The binder covered a surface formed mostly by beta strands on nicotinic acid mononucleotide adenyltransferase from a Flavobacteriaceae bacterium. Hydrophobic side chains lay there alongside an asparagine and positively charged lysines.

Target sequence: MKAFFSIVIALFVLTGFAQKQRVDYEKVNKTVKATYYYQDNATIEKVGFFNAKGDIDGTWTSYDLEGKITVIANYKNGKKDGVWQYYKPTVINIVTYKNNKIIAVHKKEVAL

Starting binder, a nanobody of 112 residues: EVQLVESGGGLVQAGGSLRLSCVASGIDIDIFDLAWYRQPPGNERDWVATISGSRIKYADSVKGRFTVSRDNAKNTLYLQMNSLEPEDTATYYCWDKDLDIWGQGTLVTVSS

Modelled complex:
């Protein structure tokens, strides 16, 4: 029992260190570019920007584990704003936001 | 306006069946990723099932008893619930994963 608890504590501490998602930050002019990785700390999950105030801003691109784009998102000063593209196997769902509000929805067919 | 509206809840005896509907407006239901969730009284929302294109996944607790389907002509997602148990008592919600939009919920009560 005591040895088992010690092993669990050690594993929990190690997994605690490994649980932190890798995020790389790069200052680009007055903005910050952020790159988020999957749990393997090598495969890119999403890339985007924060403005000078630290708000989510500009274009954010999300990827699957094979490196294919799944979402192209747009933000303005921390709010969803502009055209968002959700990539599905046979369509791209196109959603236009204004100040967090959905104002248009349509789709674009794509070949398999 | 994008909207999801659930219906079909009610009181049913254990062992019985019930079919829930989720009618969508403002989007085509067949091209978005959708899910059923449920919230038992006094508990957190639990995942029930997800439909993405033709792929359907179920929580272990409902597998074999619950079936998800779509009727694209009616823009409606269904949850067929068979062999109902008192533990299935909950408010059932339809959710659009892409847009993060919830319906208002429909209450299912399973009596012993």
């Amino acid at each position: 029992m005591k040895a088992f608890f010690s092993i669990v504590i050690a594993l929990f501490v190690l997994t605690g260190f490994a649980q932190k998602q890798r995020v790389d930050y790069e200052k680009v002019n007055k903005t910050v570019k952020a790159t988020y990785y999957y749990q393997d700390n090598a495969t890119i999950e999403k890339v985007g920007f924060f403005n000078a105030k630290g708000d989510i801003d500009g274009t954010w691109t999300s990827y699957d584990l094979e490196g294919k784009i799944t979402v192209i998102a747009n933000y303005k000063n921390g709010k969803k704003d502009g055209v968002w593209q959700y990539y599905k196997p046979t369509v791209i769902n196109i959603v236009t936001y204004k100040n967090n509000k959905i104002i248009a929805v349509h789709k674009k067919e794509v070949a398999l | 306006e994008v909207q999801l509206v659930e219906s079909g809840g009610g009181l049913v005896q254990a062992g019985g069946s019930l079919r829930l509907s989720c009618v969508a407006s403002g989007i085509d239901i067949d091209i978005f990723d959708l899910a059923w969730y449920r919230q038992p009284p006094g508990n957190e929302r639990d995942w029930v099932a997800t439909i993405s294109g033709s792929r359907i996944k179920y929580a272990d607790s409902v597998k074999g008893r619950f079936t998800v389907s779509r009727d694209n002509a009616k823009n409606t997602l269904y949850l067929q619930m068979n062999s109902l148990e008192p533990e299935d008592t909950a408010t059932y919600y339809c959710w659009d994963k892409d847009l993060d939009i919830w319906g208002q919920g429909t209450l299912v009560t399973v009596s012993s």

Residues are numbered sequentially along each chain, not by an antibody scheme. In the binder's CDR1 loop, I27 rested on target V105, I31 on target V91, N93 and K107, and F32 on target N93. In CDR3, L99 sat against target Y86, V95 and I102. Salt bridges joined binder D28 to target K107, and binder D33 and D98 to K88 in a target loop.

All complexes were modeled, so structures and binding outcomes alike are predictions rather than measurements. Each candidate carried substitutions in the binder and was compared with its parent, the best design up to that point.

## I31->F and F32->M

The binder with I31->F and F32->M was a weaker predicted hit than the parent. F31 still touched target V91 but left N93 and K107, and its backbone hydrogen bond moved from N93 to K88. M32 stayed against target N93. The ring at 31 may have been too bulky, though neither substitution was tried alone.

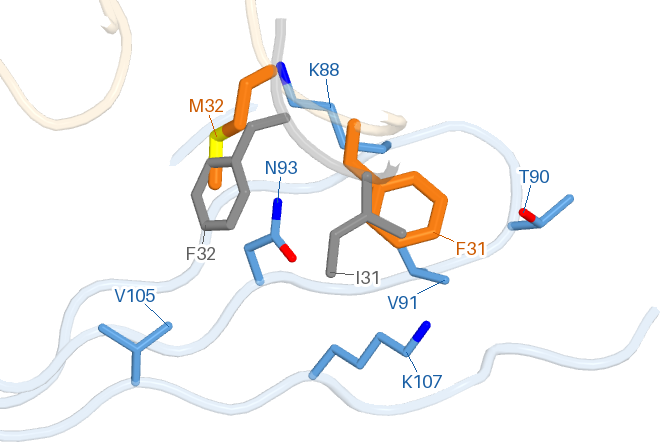
I31->F and F32->M, with old side chains gray, new ones orange, and target residues including K88, V91 and N93 blue. Dashes in these pictures mark polar contacts in a single prediction; some don't hold up in repeat predictions, and the text doesn't count them.

## D28->Y

The CDR1 substitution D28->Y was predicted to weaken binding. The salt bridge to target K107 disappeared, and the neutral tyrosine found no lasting partner. Binder framework residue V2 gained a contact with target I102, which apparently did not repay the lost charge pairing.

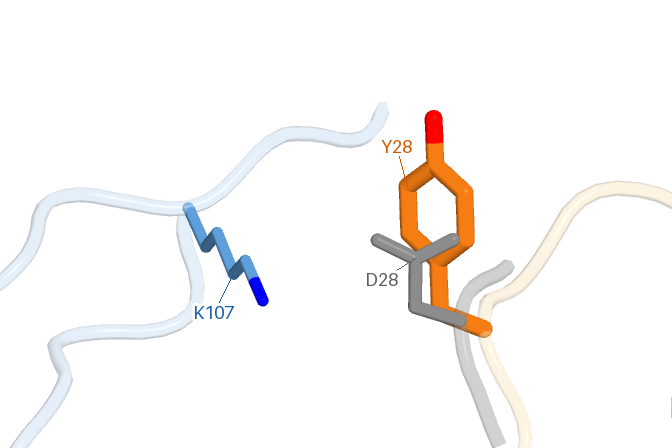
D28->Y beside target K107.

## G26->Y and D33->W

The candidate with G26->Y and D33->W showed a large loss in computed affinity. G26 had only grazed target V105, while D33 had paired with target K88. The new complex could not be modeled reliably, so added bulk and lost charge were only possible causes.

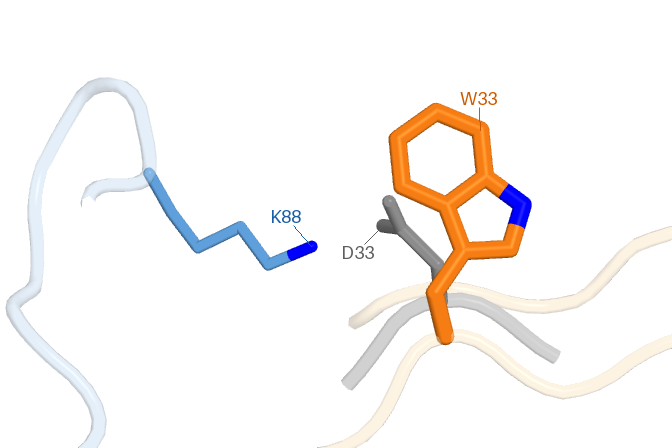
D33->W beside target K88.

## I27->V and F32->I

Modeling suggested that I27->V with F32->I greatly loosened binding. Both side chains became smaller, which may have thinned the packing against target V105 and N93, but the binder's placement was too uncertain to confirm this.

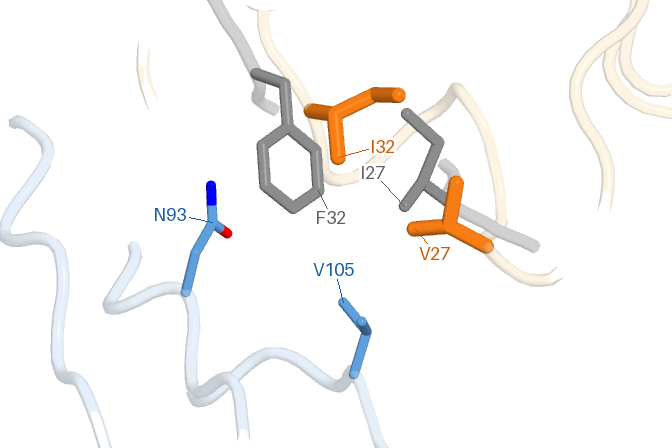
I27->V and F32->I with target N93 and V105.

## G26->V and F32->Y

With G26->V and F32->Y, the binder was predicted to be a far stronger hit than the parent. V26 settled against target V105, supplying a hydrophobic side chain where glycine had none, and binder V2 reached target I102. Y32 kept the contact with target N93, whose polar amide might suit a ring bearing a hydroxyl. Both substitutions were carried forward in the new parent.

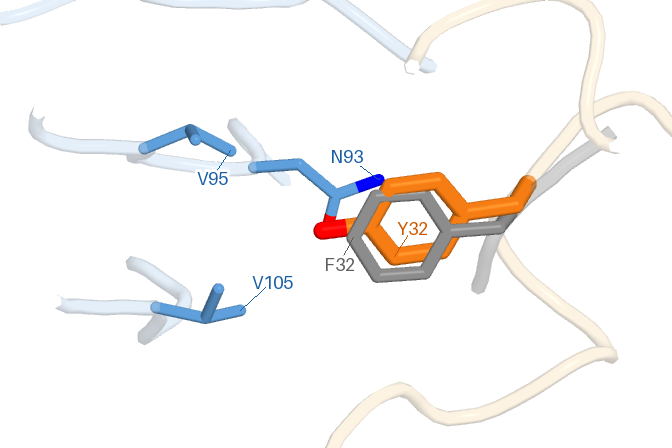
F32->Y with target N93, V95 and V105.

## I27->N and Y32->L

In CDR1, I27->N and Y32->L weakened modeled binding. The binder shifted: N27 left target V105 and only brushed K107, while L32 moved from target N93 to K88. Binder V26 lost target V105, binder I31 lost target V91, and binder D28 traded its salt bridge with target K107 for a backbone hydrogen bond. New contacts from binder V2 and D28 to target V105 seemed insufficient compensation.

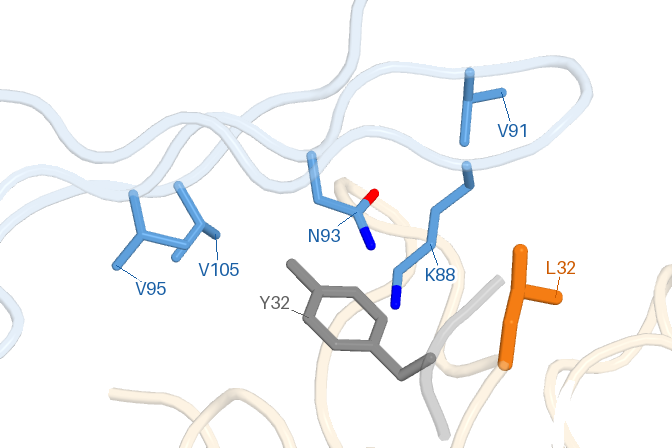
Y32->L with target K88, V91, N93, V95 and V105.

## D28->S and L99->V

The combination of D28->S and L99->V gave a steep drop in predicted affinity, with no dependable binding geometry. Serine removed the charge facing target K107, and the shorter valine may have struggled to span target Y86, V95 and I102.

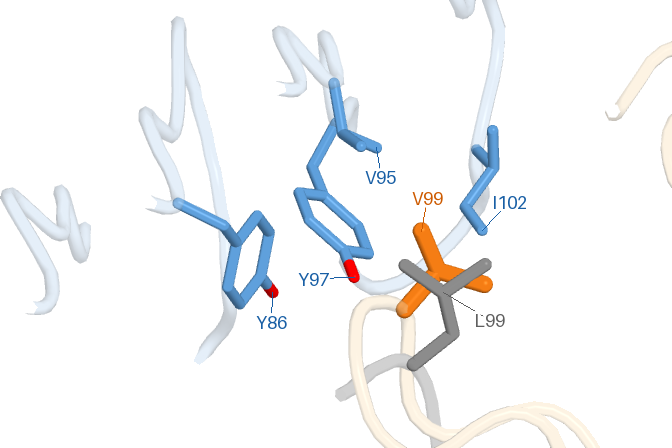
L99->V with target Y86, V95, Y97 and I102.

## D28->S and L99->F

The model indicated that D28->S with L99->F made binding much looser, and the binder's position was again uncertain. Phenylalanine might have crowded the hydrophobic patch that held leucine. Because this candidate and the previous one both lost the D28 salt bridge, neither isolated a size preference at 99.

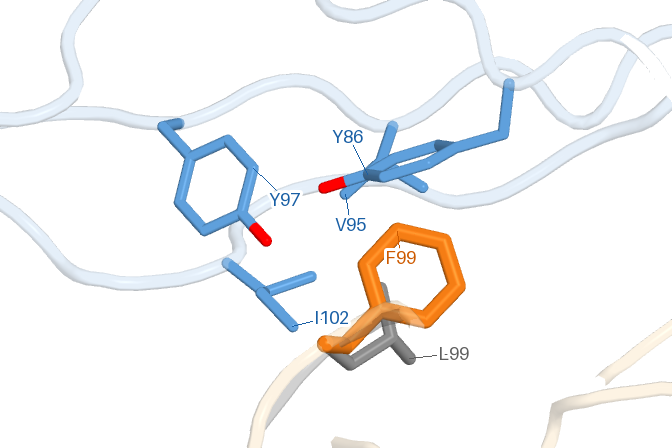
L99->F laid onto the parent's pose, with target Y86, V95, Y97 and I102.

## Y32->W and D98->Y

The binder carrying Y32->W and D98->Y was a far weaker hit in the predictions. D98 had leaned on target Y86, made a backbone hydrogen bond with it, and paired with target K88. Tyrosine removed that charge, while tryptophan added bulk at the position facing target N93. No trustworthy structure emerged to separate these effects.

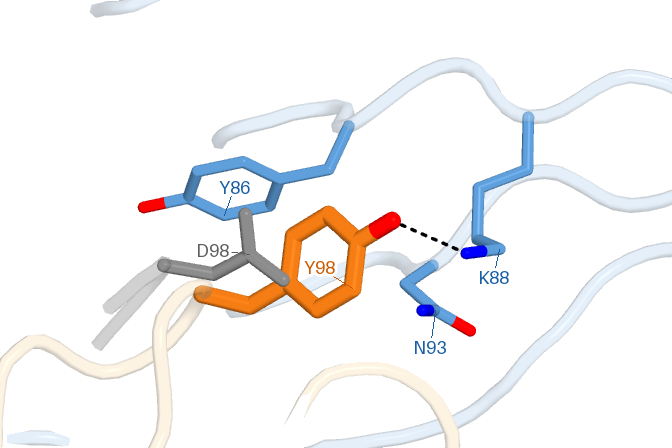
D98->Y with target Y86, K88 and N93.

## I31->Q and Y32->V

The neighboring substitutions I31->Q and Y32->V sharply weakened predicted binding. Q31 kept target V91 and hydrogen bonded to T90, but gave up N93 and K107. V32 scarcely reached target N93, and binder I27 came off target V105. A poorer hold around N93 plausibly outweighed the new hydrogen bond.

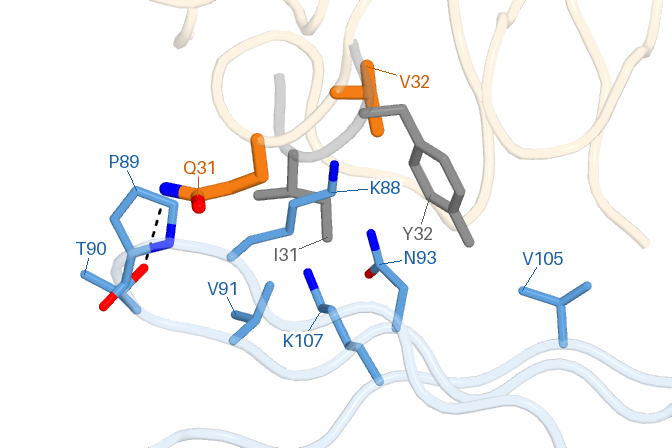
I31->Q and Y32->V with target residues including T90, V91, N93 and K107.

## Y32->F

Reverting one position with Y32->F brought a large loss in computed affinity. With V26 retained, this isolated the tyrosine hydroxyl as valuable in this parent. Both rings lay against target N93, however, so the contacts did not explain the difference.

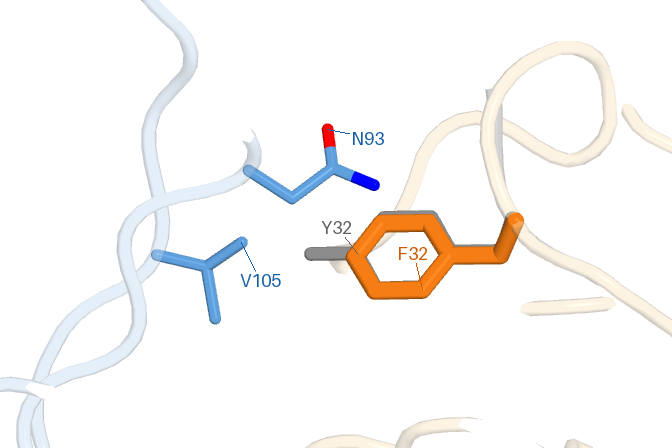
Y32->F with target N93 and V105, the parent laid onto the new pose.

## V26->I and D98->E

The modeled complex suggested that V26->I with D98->E loosened binding greatly. E98 preserved the interactions with target Y86 and K88, but I26 only skimmed target V105. Binder V2 also lost target I102, and binder L99 lost target Y86. An extra carbon at each substituted site may have disturbed a close fit despite the conserved chemistry.

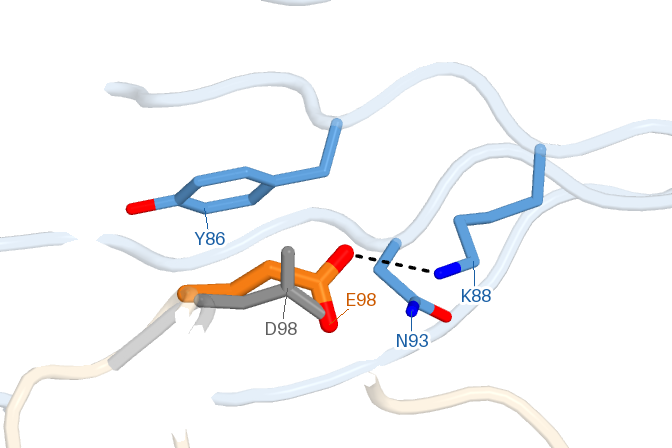
D98->E with target Y86, K88 and N93.

## I31->L and Y32->F

The binder with I31->L and Y32->F was predicted to be a hit comparable to the parent, which was retained. L31 kept target V91 and K107 and the backbone hydrogen bond to N93, but no longer packed against N93, while F32 remained there. Since Y32->F alone had been very costly, the hydroxyl's value appeared to depend on the residue at 31.

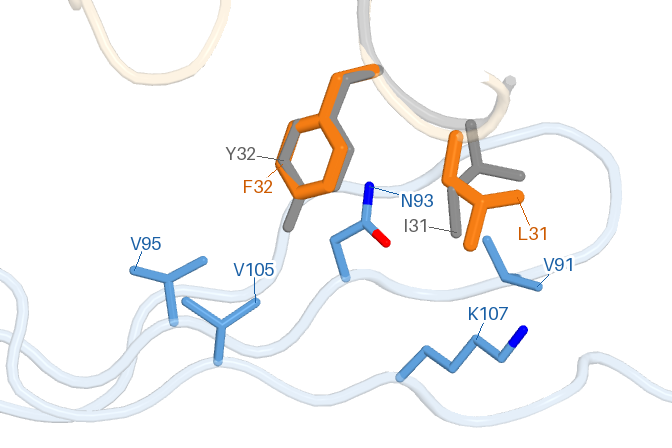
I31->L and Y32->F with target residues including V91, N93 and K107.

## Y32->L

On its own, Y32->L in CDR1 greatly weakened predicted binding, leaving no reliable placement for the binder. A branched aliphatic side chain was probably a poor replacement for a flat ring against the amide of target N93.

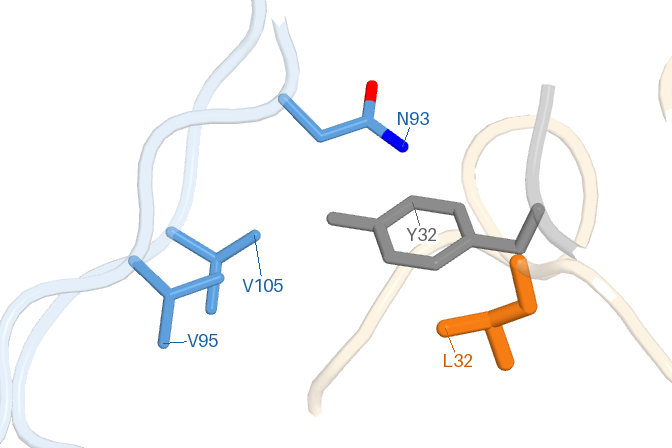
Y32->L with target N93, V95 and V105.

## Y32->L and D33->N

The candidate combining Y32->L and D33->N suffered a large fall in modeled affinity. It docked differently, with L32 away from target N93 and just grazing I102. Neutral N33 lacked the salt bridge to target K88 and made no stable contact. Its share of the loss was unclear, as Y32->L was already damaging alone.

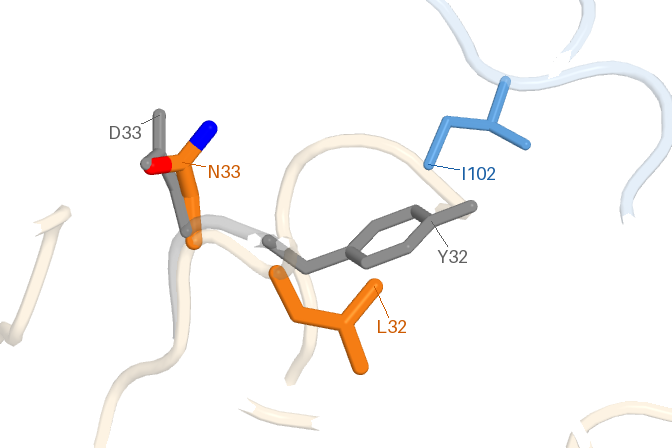
Y32->L and D33->N with target I102, the parent laid onto the new pose.

## D98->Y and L99->D

According to the model, D98->Y with L99->D left binding far looser. The pair removed a charge partner for target K88 and put a carboxylate where leucine had met target Y86, V95 and I102. Burying charge on that patch would be costly, although no credible arrangement was found to show it.

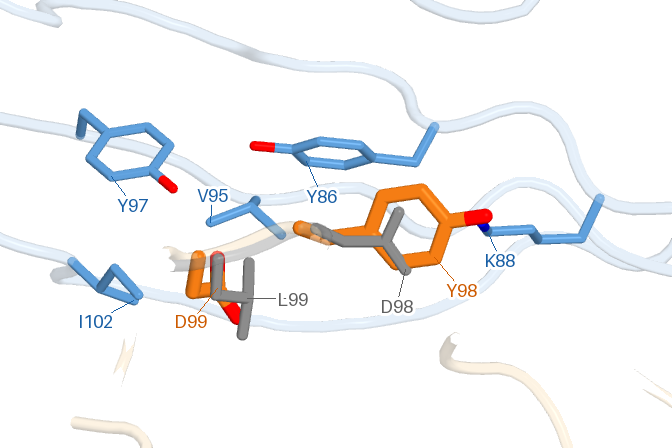
D98->Y and L99->D laid onto the parent's pose, with target Y86, K88, V95, Y97 and I102.

## I31->S

The binder with I31->S was a stronger predicted hit than the parent. Serine gave up isoleucine's packing against target V91, N93 and K107, but kept the backbone hydrogen bond to N93 and added a side-chain one. Binder D30 also gained a salt bridge to target K107. The small hydroxyl side chain probably matched the amide better and may have made room for that charge pair. This candidate became the parent.

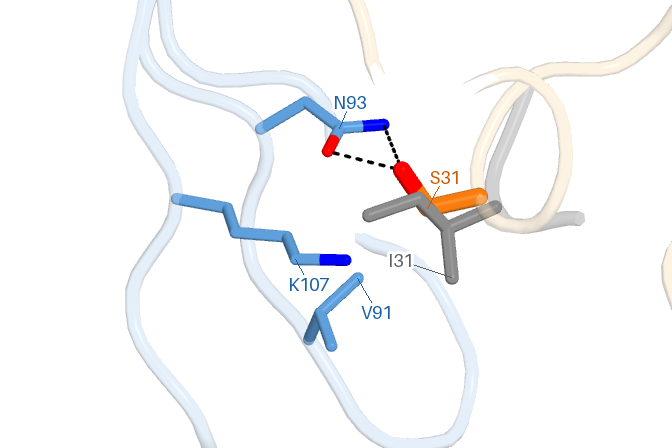
I31->S with target V91, N93 and K107.

## D28->K and Y32->R

The basic substitutions D28->K and Y32->R were predicted to weaken binding severely. D28 had both touched target K107 and paired with its charge, so lysine there would likely be repelled. Arginine added more positive charge and removed the ring facing target N93. The resulting complex was too uncertain to check either explanation.

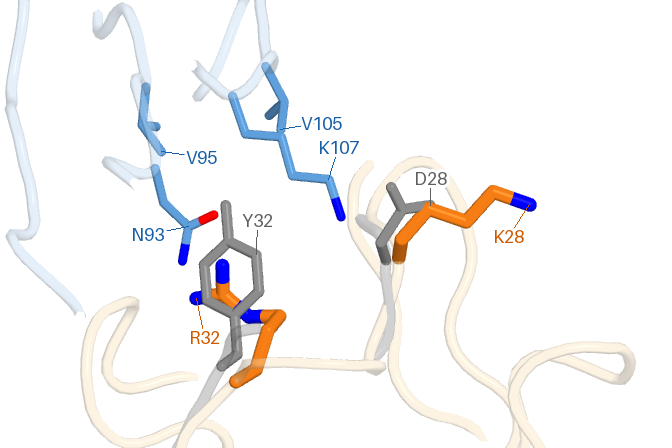
D28->K and Y32->R laid onto the parent's pose, with target N93, V95, V105 and K107.

## V26->S and Y32->S

The candidate with V26->S and Y32->S showed a large loss in expected affinity. S26 barely reached target V105 and K107, and S32 left target N93 to hydrogen bond with K88. The binder slid, moving its I27 from target V105 to N93 and breaking the salt bridges from its D28 and D30 to target K107. The serines seemed too small to hold CDR1 in place.

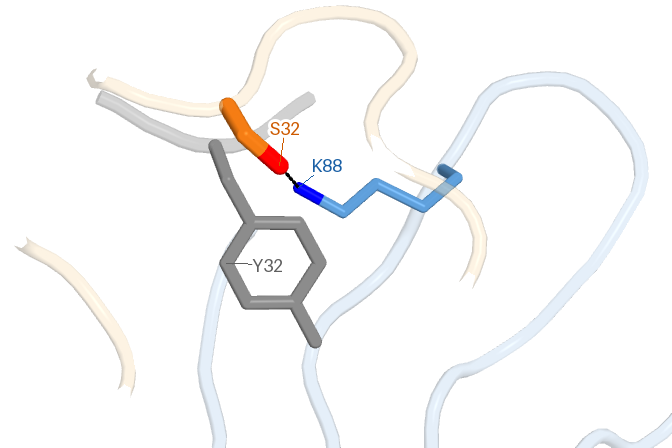
Y32->S with target K88, the parent laid onto the new pose.

## The resulting design

The best design combined G26->V, I31->S and F32->Y. It was predicted to bind far better than the starting nanobody, and its interface was modeled with confidence.

Final sequence: EVQLVESGGGLVQAGGSLRLSCVASVIDIDSYDLAWYRQPPGNERDWVATISGSRIKYADSVKGRFTVSRDNAKNTLYLQMNSLEPEDTATYYCWDKDLDIWGQGTLVTVSS

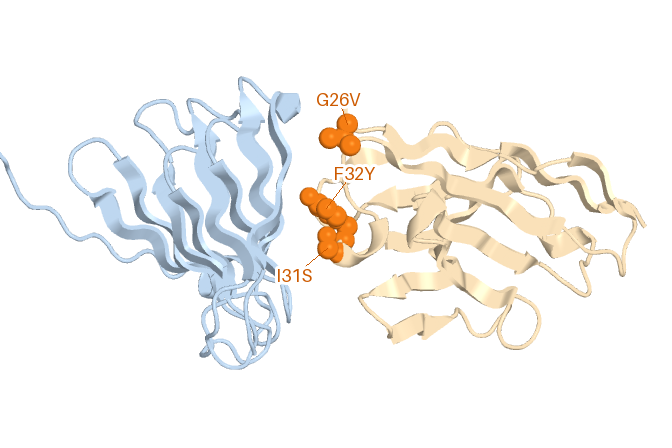
The final complex, with the target pale blue, the binder pale orange, and side chains that differ from the start as orange spheres.

## What the target wanted

The predictions favored aliphatic side chains over the target's hydrophobic strand residues: binder V26 and I27 on target V105, binder L99 on target Y86, V95 and I102, and binder V2 on target I102. At target N93, they favored a small hydrogen-bonding serine at binder position 31 beside tyrosine at 32. Phenylalanine kept pace with the tyrosine parent only when accompanied by L31. The target's lysines were best met by acids, with binder D28 and D30 facing K107, and binder D33 and D98 facing K88.

The predictions argued against removing or reversing the charges at binder positions 28, 33 and 98, losing the ring at 32, or making 26, 27 or 99 polar. Even conservative lengthening at 26 and 98 together fared badly. Apart from the single substitutions at 28, 31 and 32, these preferences rested on paired changes and were less certain for any one position.